Researcher: The target is a DUF1829 domain-containing protein from Limosilactobacillus, possibly just one domain of it, and the binder is a 74-residue minibinder.

Target sequence: MFVNNMFMLSSPNTTNVFLDDLKLFFETNNIRATQSVSFLGNSDLSHKFDFLISGFKDIPTRLIKTLSVSRNDSVFAKSILTDITQTRLIRDGLTKYYVFINDCSKENTKVHVNPDIITLFNQNDIIPVKYSERNKFVKELAV

Starting binder: MSRRKLTMREAIKYGREFAKKRGIDNIDLPFVDTEEYPDTLIIHDKDSGKTVGSIKRTGELYDENKNLLELLAQ

Predicted structure:
């Protein structure tokens, strides 16, 4: 459960706040996302995603991870790549993978996203979505 | 006697059996851990776009209306 965006008592760390913002964005735009999903891999290791948007007939299942801009973002990006690569081994090709990148500061100013991370994702059929540009993806995620 | 949780493989096996009995061939079986669905396998029918059941790892099998159908054996 994660409803701390409705609490006044305390905010969790920055990652939790971004997940709440993203959940609200999905809800506001009629994007039917299930939070906190995982899939069992061949080695009994599970692979977790922050959101799942269910597929329907020819509409692919969309699996979503998140990434915040930080000094360690390259390490986290490689970890995301590993999880997605392993998930592909057990899922059909009618699955799309997105990484929502929190490029917005606490002051609502954009922060620079390392372009090598964008290149890494694009080279591996992972759709990088800067949070500041999220509205460009509403149509494809709302189905 | 205490009941152990189903393993993820056991839950997937039961989820596939549930779908097979209902003639649903195109499924997805994600595990979720949310307040509404704690530690639960969702049985999702990709042809209809709807959840058709769920299995808690504690063994409860539910239909799409959250009616308890069965307590699965361990």

What is the site like?

Modeller: It is a stretch of strands and adjoining loops, offering exposed backbone, hydrophobic side chains and some charges. Every structure and outcome here comes from computational prediction, with no assay behind it.

Researcher: What happens with F31Y and K46I together?

Modeller: Binder Phe31 and Lys46 make backbone hydrogen bonds to target Ser38 and Lys57, respectively, and Lys46 forms a salt bridge with target Asp92. This variant is a far poorer predicted binder than the start. It cannot be placed reliably on the target, so contacts explain nothing, and neither mutation can be singled out.

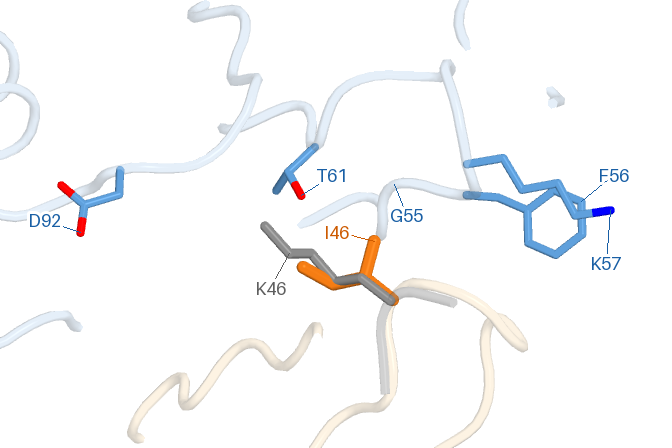
K46I near target Lys57 and Asp92, with the old side chain gray, the new one orange and target residues blue. The close-ups each come from a single predicted structure, whose polar contacts are dashed; only those that persist from model to model count as bonds in the text.

Researcher: And T34L with K46W?

Modeller: Binder Thr34 only grazes target Gln35, while Lys46 has its backbone bond and salt bridge. The pair gives a poorer predicted binder. Leu34 brushes target Thr34 through Ser36. Trp46 keeps the backbone bond and rests against target Gly55 and Leu94, but the salt bridge is gone. Either mutation could be responsible.

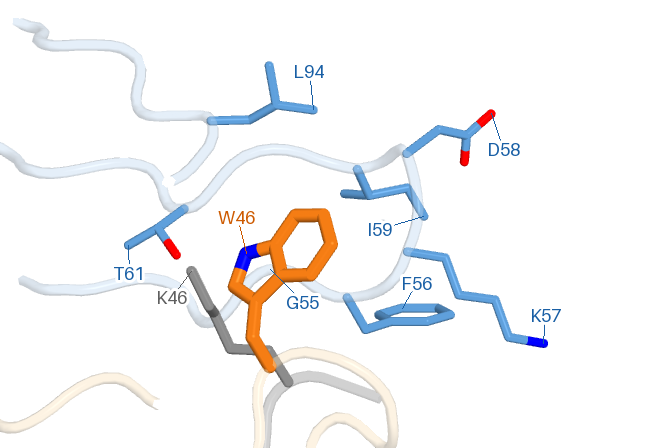
K46W beside target Gly55, Lys57 and Leu94.

Researcher: What about H44Y?

Modeller: His44, in the binder's first strand, lies against target Ser54 and hydrogen-bonds to it. The variant is a far better predicted binder and becomes the baseline for further mutations. Tyr44 still lies against Ser54 but bonds to the backbone of target Gly55, probably because the longer side chain carries its hydroxyl within reach.

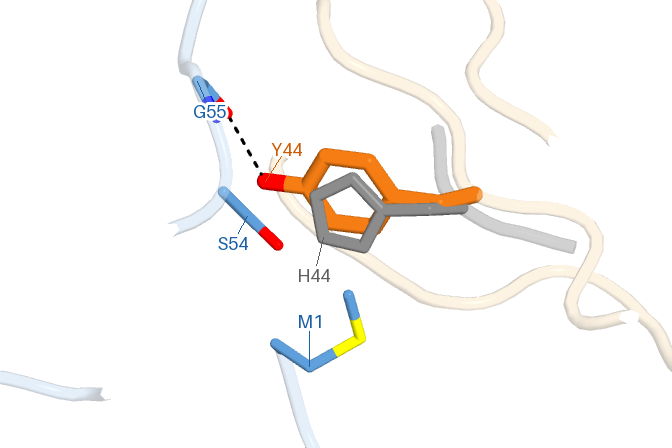
H44Y with target Ser54 and Gly55.

Researcher: How do R9S and E35M fare?

Modeller: Arg9, in the binder's first helix, leans on target Leu40 and pairs with target Asp44; binder Glu35 has no lasting contact. The result is a poorer predicted binder. Ser9 hardly reaches Leu40 and Met35 engages nothing, so losing arginine's contacts is the likelier cause.

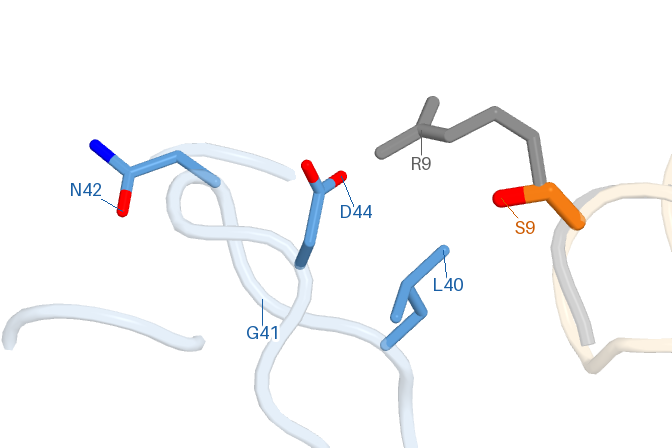
R9S near target Leu40 and Asp44.

Researcher: And Y37F with K46L?

Modeller: Binder Tyr37 makes no stable contact, while Lys46 engages target Lys57 and Asp92. Predicted binding is about unchanged, so the baseline stays. Phe37 remains unengaged, and Leu46 keeps the backbone bond and meets target Gly55. The salt bridge may be dispensable.

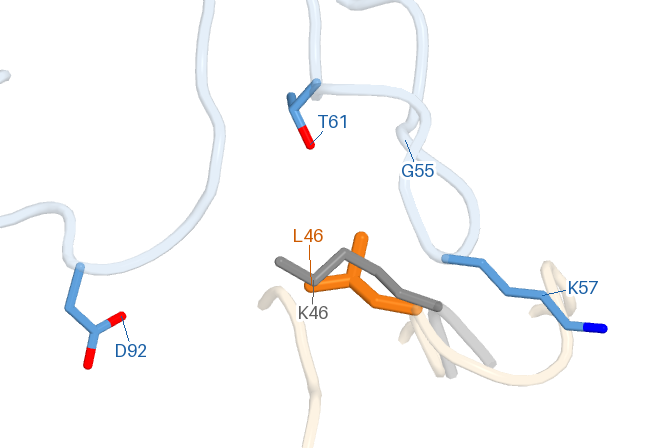
K46L among target Gly55, Lys57 and Asp92.

Researcher: What do R9K and D47E do?

Modeller: Binder Arg9 contacts target Leu40 and Asp44, and binder Asp47 skims target Phe56 and Lys57. This is a comparable predicted binder and is not kept. Glu47 skims the same residues. Lys9 retains Leu40 without the salt bridge, so a long, positive side chain may suffice.

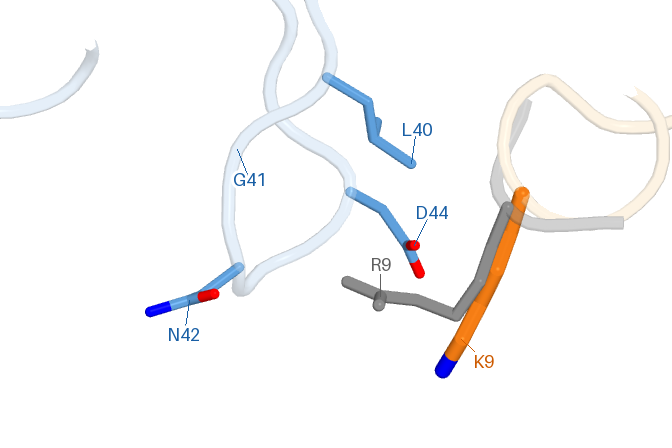
R9K beside target Leu40 and Asp44.

Researcher: And R9M alone?

Modeller: It replaces the same arginine, between target Leu40 and Asp44, and yields a poorer predicted binder. Met9 still touches Leu40. Given the lysine result, positive charge near Asp44 seems to matter even without a direct salt bridge.

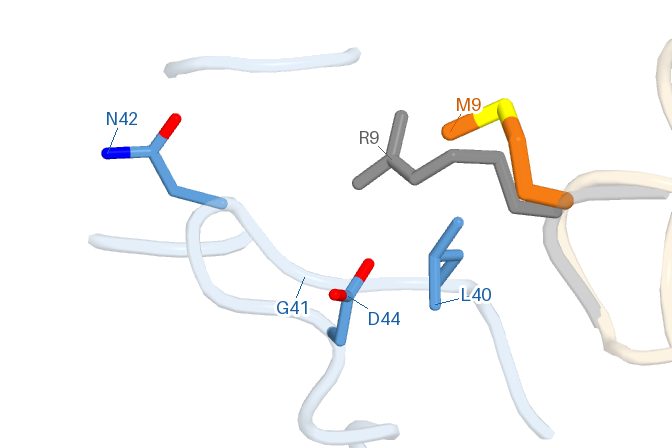
R9M with target Leu40 and Asp44.

Researcher: What about T34N with A73L?

Modeller: In the baseline, neither binder Thr34 nor Ala73 touches the target consistently. The variant is a better predicted binder, and both mutations join H44Y. Asn34 hydrogen-bonds to the backbone of target Gln35, binder Val32 now meets target Thr34, and binder Asp33 gains a backbone hydrogen bond to target Ser36. Leu73 makes no stable contact, so the asparagine's amide plausibly settles this loop, though no variant isolates it.

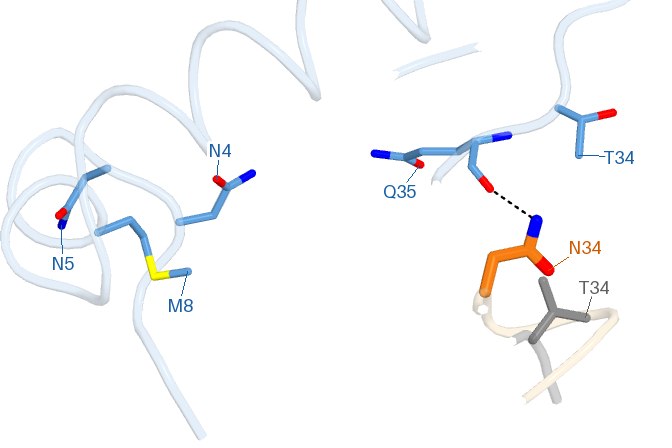
Binder mutation T34N near target Thr34 and Gln35.

Researcher: What does K46L do by itself?

Modeller: Binder Lys46 still engages target Lys57 and Asp92. Replacing it leaves an equivalent predicted binder, and lysine stays. Leu46 holds the backbone bond and touches target Gly55, suggesting that the salt bridge adds little or that this contact offsets its loss.

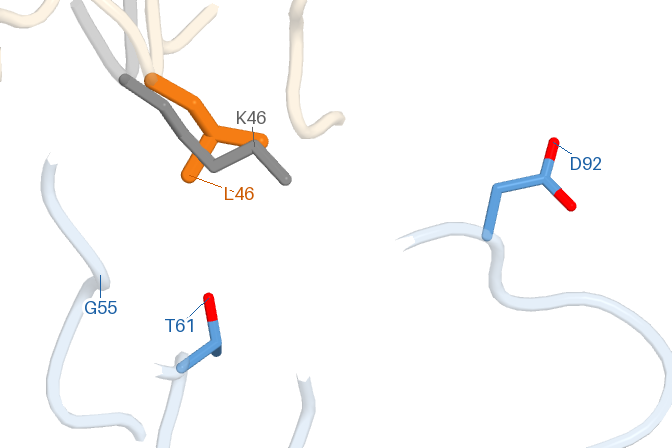
K46L near target Gly55 and Asp92.

Researcher: And V32L?

Modeller: Binder Val32 sits in the loop, against target Thr34. Leucine there makes a poorer predicted binder. It reaches target Val37 as well, but binder Asp33 loses its backbone bonds to target Ser36. The extra bulk probably pushes the loop out of alignment.

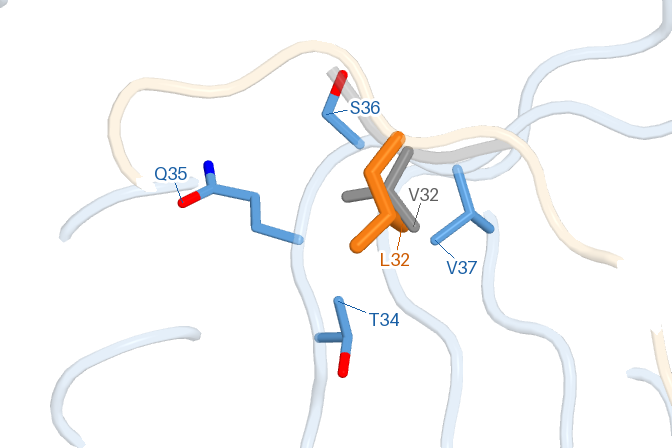
V32L alongside target Thr34, Ser36 and Val37.

Researcher: How about D33L with D47E?

Modeller: Binder Asp33 bonds to target Ser36 through its backbone, and Asp47 grazes target Phe56 and Lys57. Together the mutations produce a poorer predicted binder. Both new residues preserve those contacts, which therefore do not explain the drop.

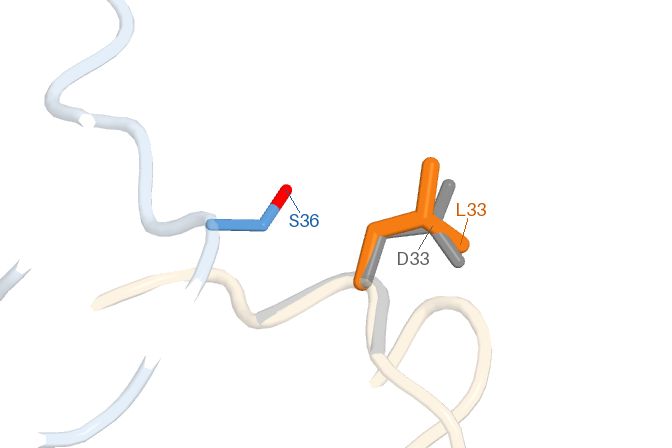
D33L beside target Ser36.

Researcher: And D47E alone?

Modeller: Binder Asp47 has only that light contact with target Phe56 and Lys57. Predicted binding holds level, and the baseline stands. Glu47 sits much as aspartate does. This points to D33L in the previous pair, perhaps because aspartate supports the loop's shape.

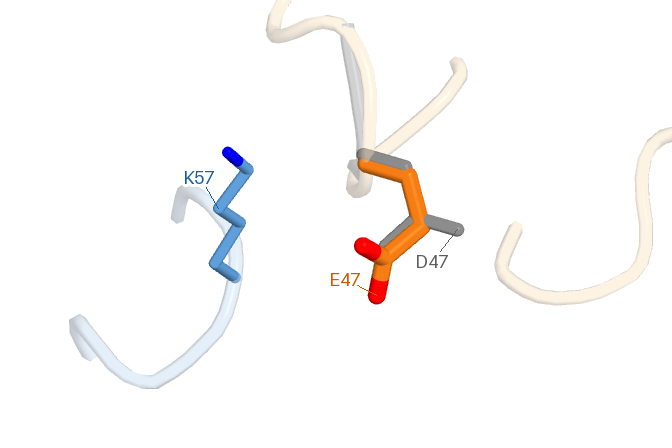
D47E next to target Lys57.

Researcher: What comes of M8K with K46L?

Modeller: Met8, in the binder's first helix, rests on target Leu40 and Ser46; binder Lys46 engages target Lys57 and Asp92. The variant is a similar predicted binder and is set aside. Lys8 keeps Leu40 and hydrogen-bonds to Ser46, while Leu46 retains only the backbone bond. Binder Arg9 gains a bond to the backbone of target Gly41, and binder Asp33 loses one to target Ser36. Gains and losses may cancel.

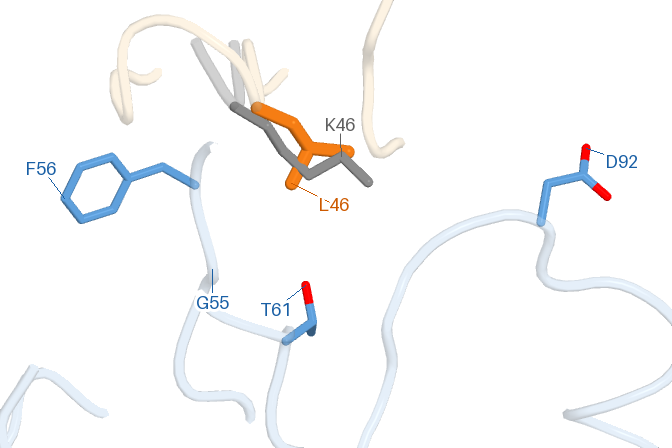
K46L with target Gly55, Phe56 and Asp92.

Researcher: And Y44N with S48V?

Modeller: Binder Tyr44 contacts target Ser54 and Gly55, while Ser48 brushes target Phe56. A poorer predicted binder results. Asn44 scarcely reaches Ser54 and loses the Gly55 bond, Val48 still just brushes Phe56, and binder Lys46 comes close to the like-charged target Arg91. Losing tyrosine's reach is the likely cause, though the mutations are not separated.

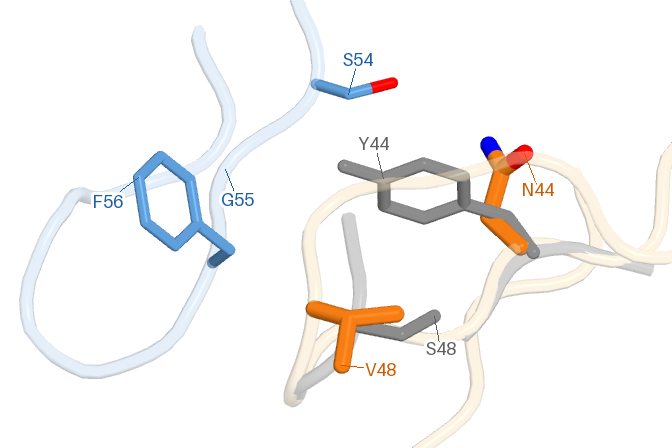
Y44N and S48V near target Ser54, Gly55 and Phe56.

Researcher: What about R9E with F31H?

Modeller: Binder Arg9 contacts target Leu40 and Asp44, and Phe31 pairs with the backbone of target Ser38. This one is a far poorer predicted binder. His31 keeps that pairing and adds a hydrogen bond to Ser38, while Glu9 retains only Leu40. Binder Met8 loses target Ser46, and binder Asp33 loses a bond to target Ser36. Repulsion between Glu9 and Asp44 is plausible, but His31 may contribute.

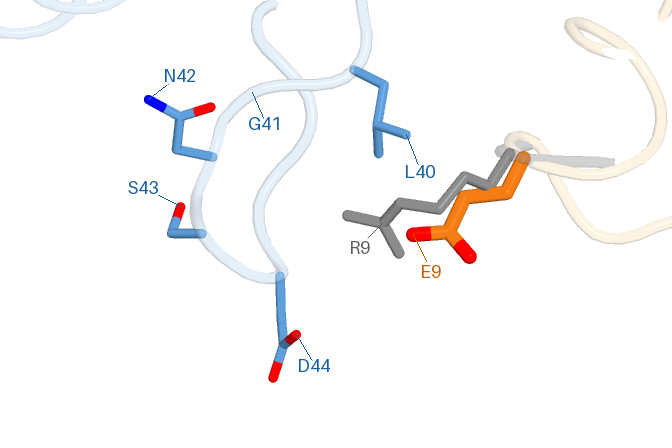
R9E near target Leu40, Asn42 and Asp44.

Researcher: And M8E?

Modeller: Binder Met8 lies on target Leu40 and Ser46. With glutamate, predicted binding is much the same, so methionine stays. Like lysine, Glu8 touches Leu40 and hydrogen-bonds to Ser46, suggesting that length matters more than charge here.

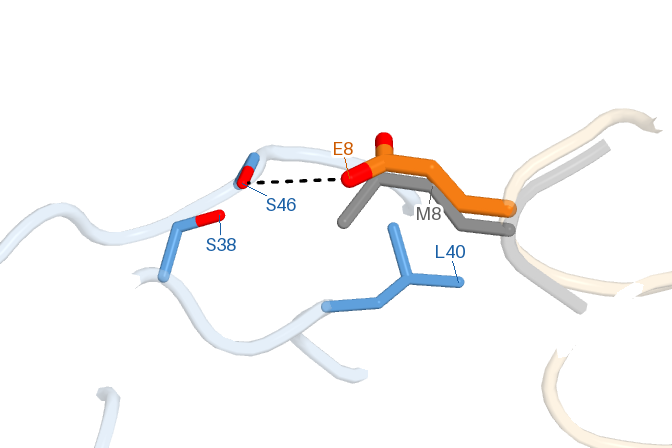
M8E beside target Leu40 and Ser46.

Researcher: What does D47T do?

Modeller: Binder Asp47 skims target Phe56 and Lys57. The variant is neither a better nor a poorer predicted binder and is not kept. Thr47 touches them just as lightly, as expected of a peripheral position.

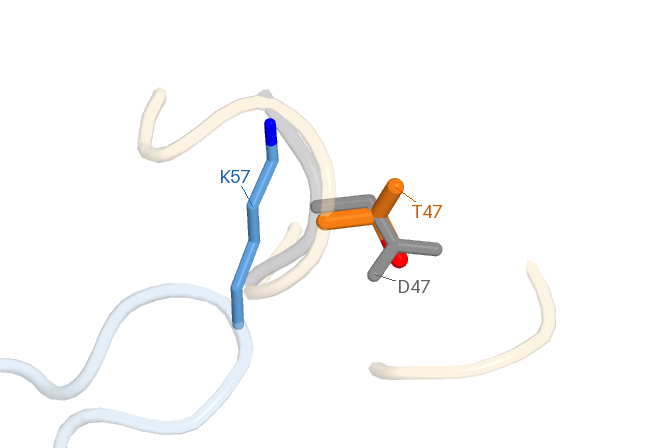
D47T near target Lys57.

Researcher: Which design is best overall?

Modeller: The one carrying H44Y, T34N and A73L. It is a far better predicted binder than the start, with a confidently modelled interface.

Final binder: MSRRKLTMREAIKYGREFAKKRGIDNIDLPFVDNEEYPDTLIIYDKDSGKTVGSIKRTGELYDENKNLLELLLQ

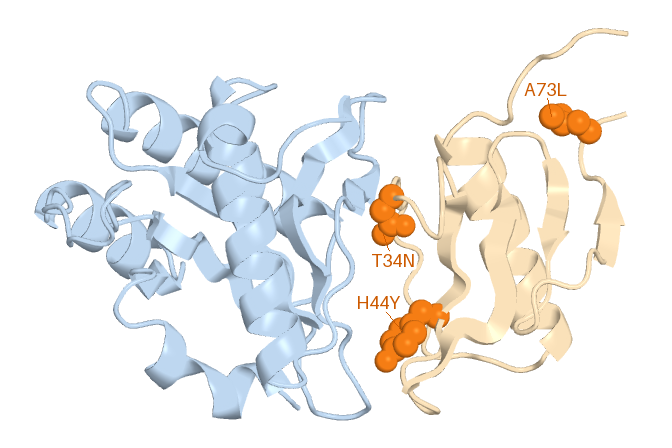
The final complex, with the target pale blue, the binder pale orange and the mutated side chains as orange spheres.

Researcher: So what does this target want from a binder?

Modeller: The predictions favor tyrosine at binder position 44, lying on target Ser54 and reaching the Gly55 backbone. They also favor a long, positive side chain at position 9, near target Leu40 and Asp44; variants with neutral or acidic residues there fare worse.

The binder loop from 31 to 34 appears to work largely through hydrogen bonds involving backbone. It does best with compact Val32, Asp33 and probably Asn34, and leucine at 32 or 33 is best avoided. Keeping Phe31 is prudent: both variants replacing it are far poorer predicted binders, though each carries another mutation.

Binder Ile12 on target Leu40, Pro30 on target Phe39 and Leu52, and Asp28 paired with target Arg91 also contribute contacts, but are untested. Binder position 8 accepts long side chains of either charge, and 47 accepts glutamate or threonine. Position 46 takes lysine or leucine, both keeping the backbone bond to target Lys57, whereas isoleucine and tryptophan appear only in double mutants with poorer predicted binding.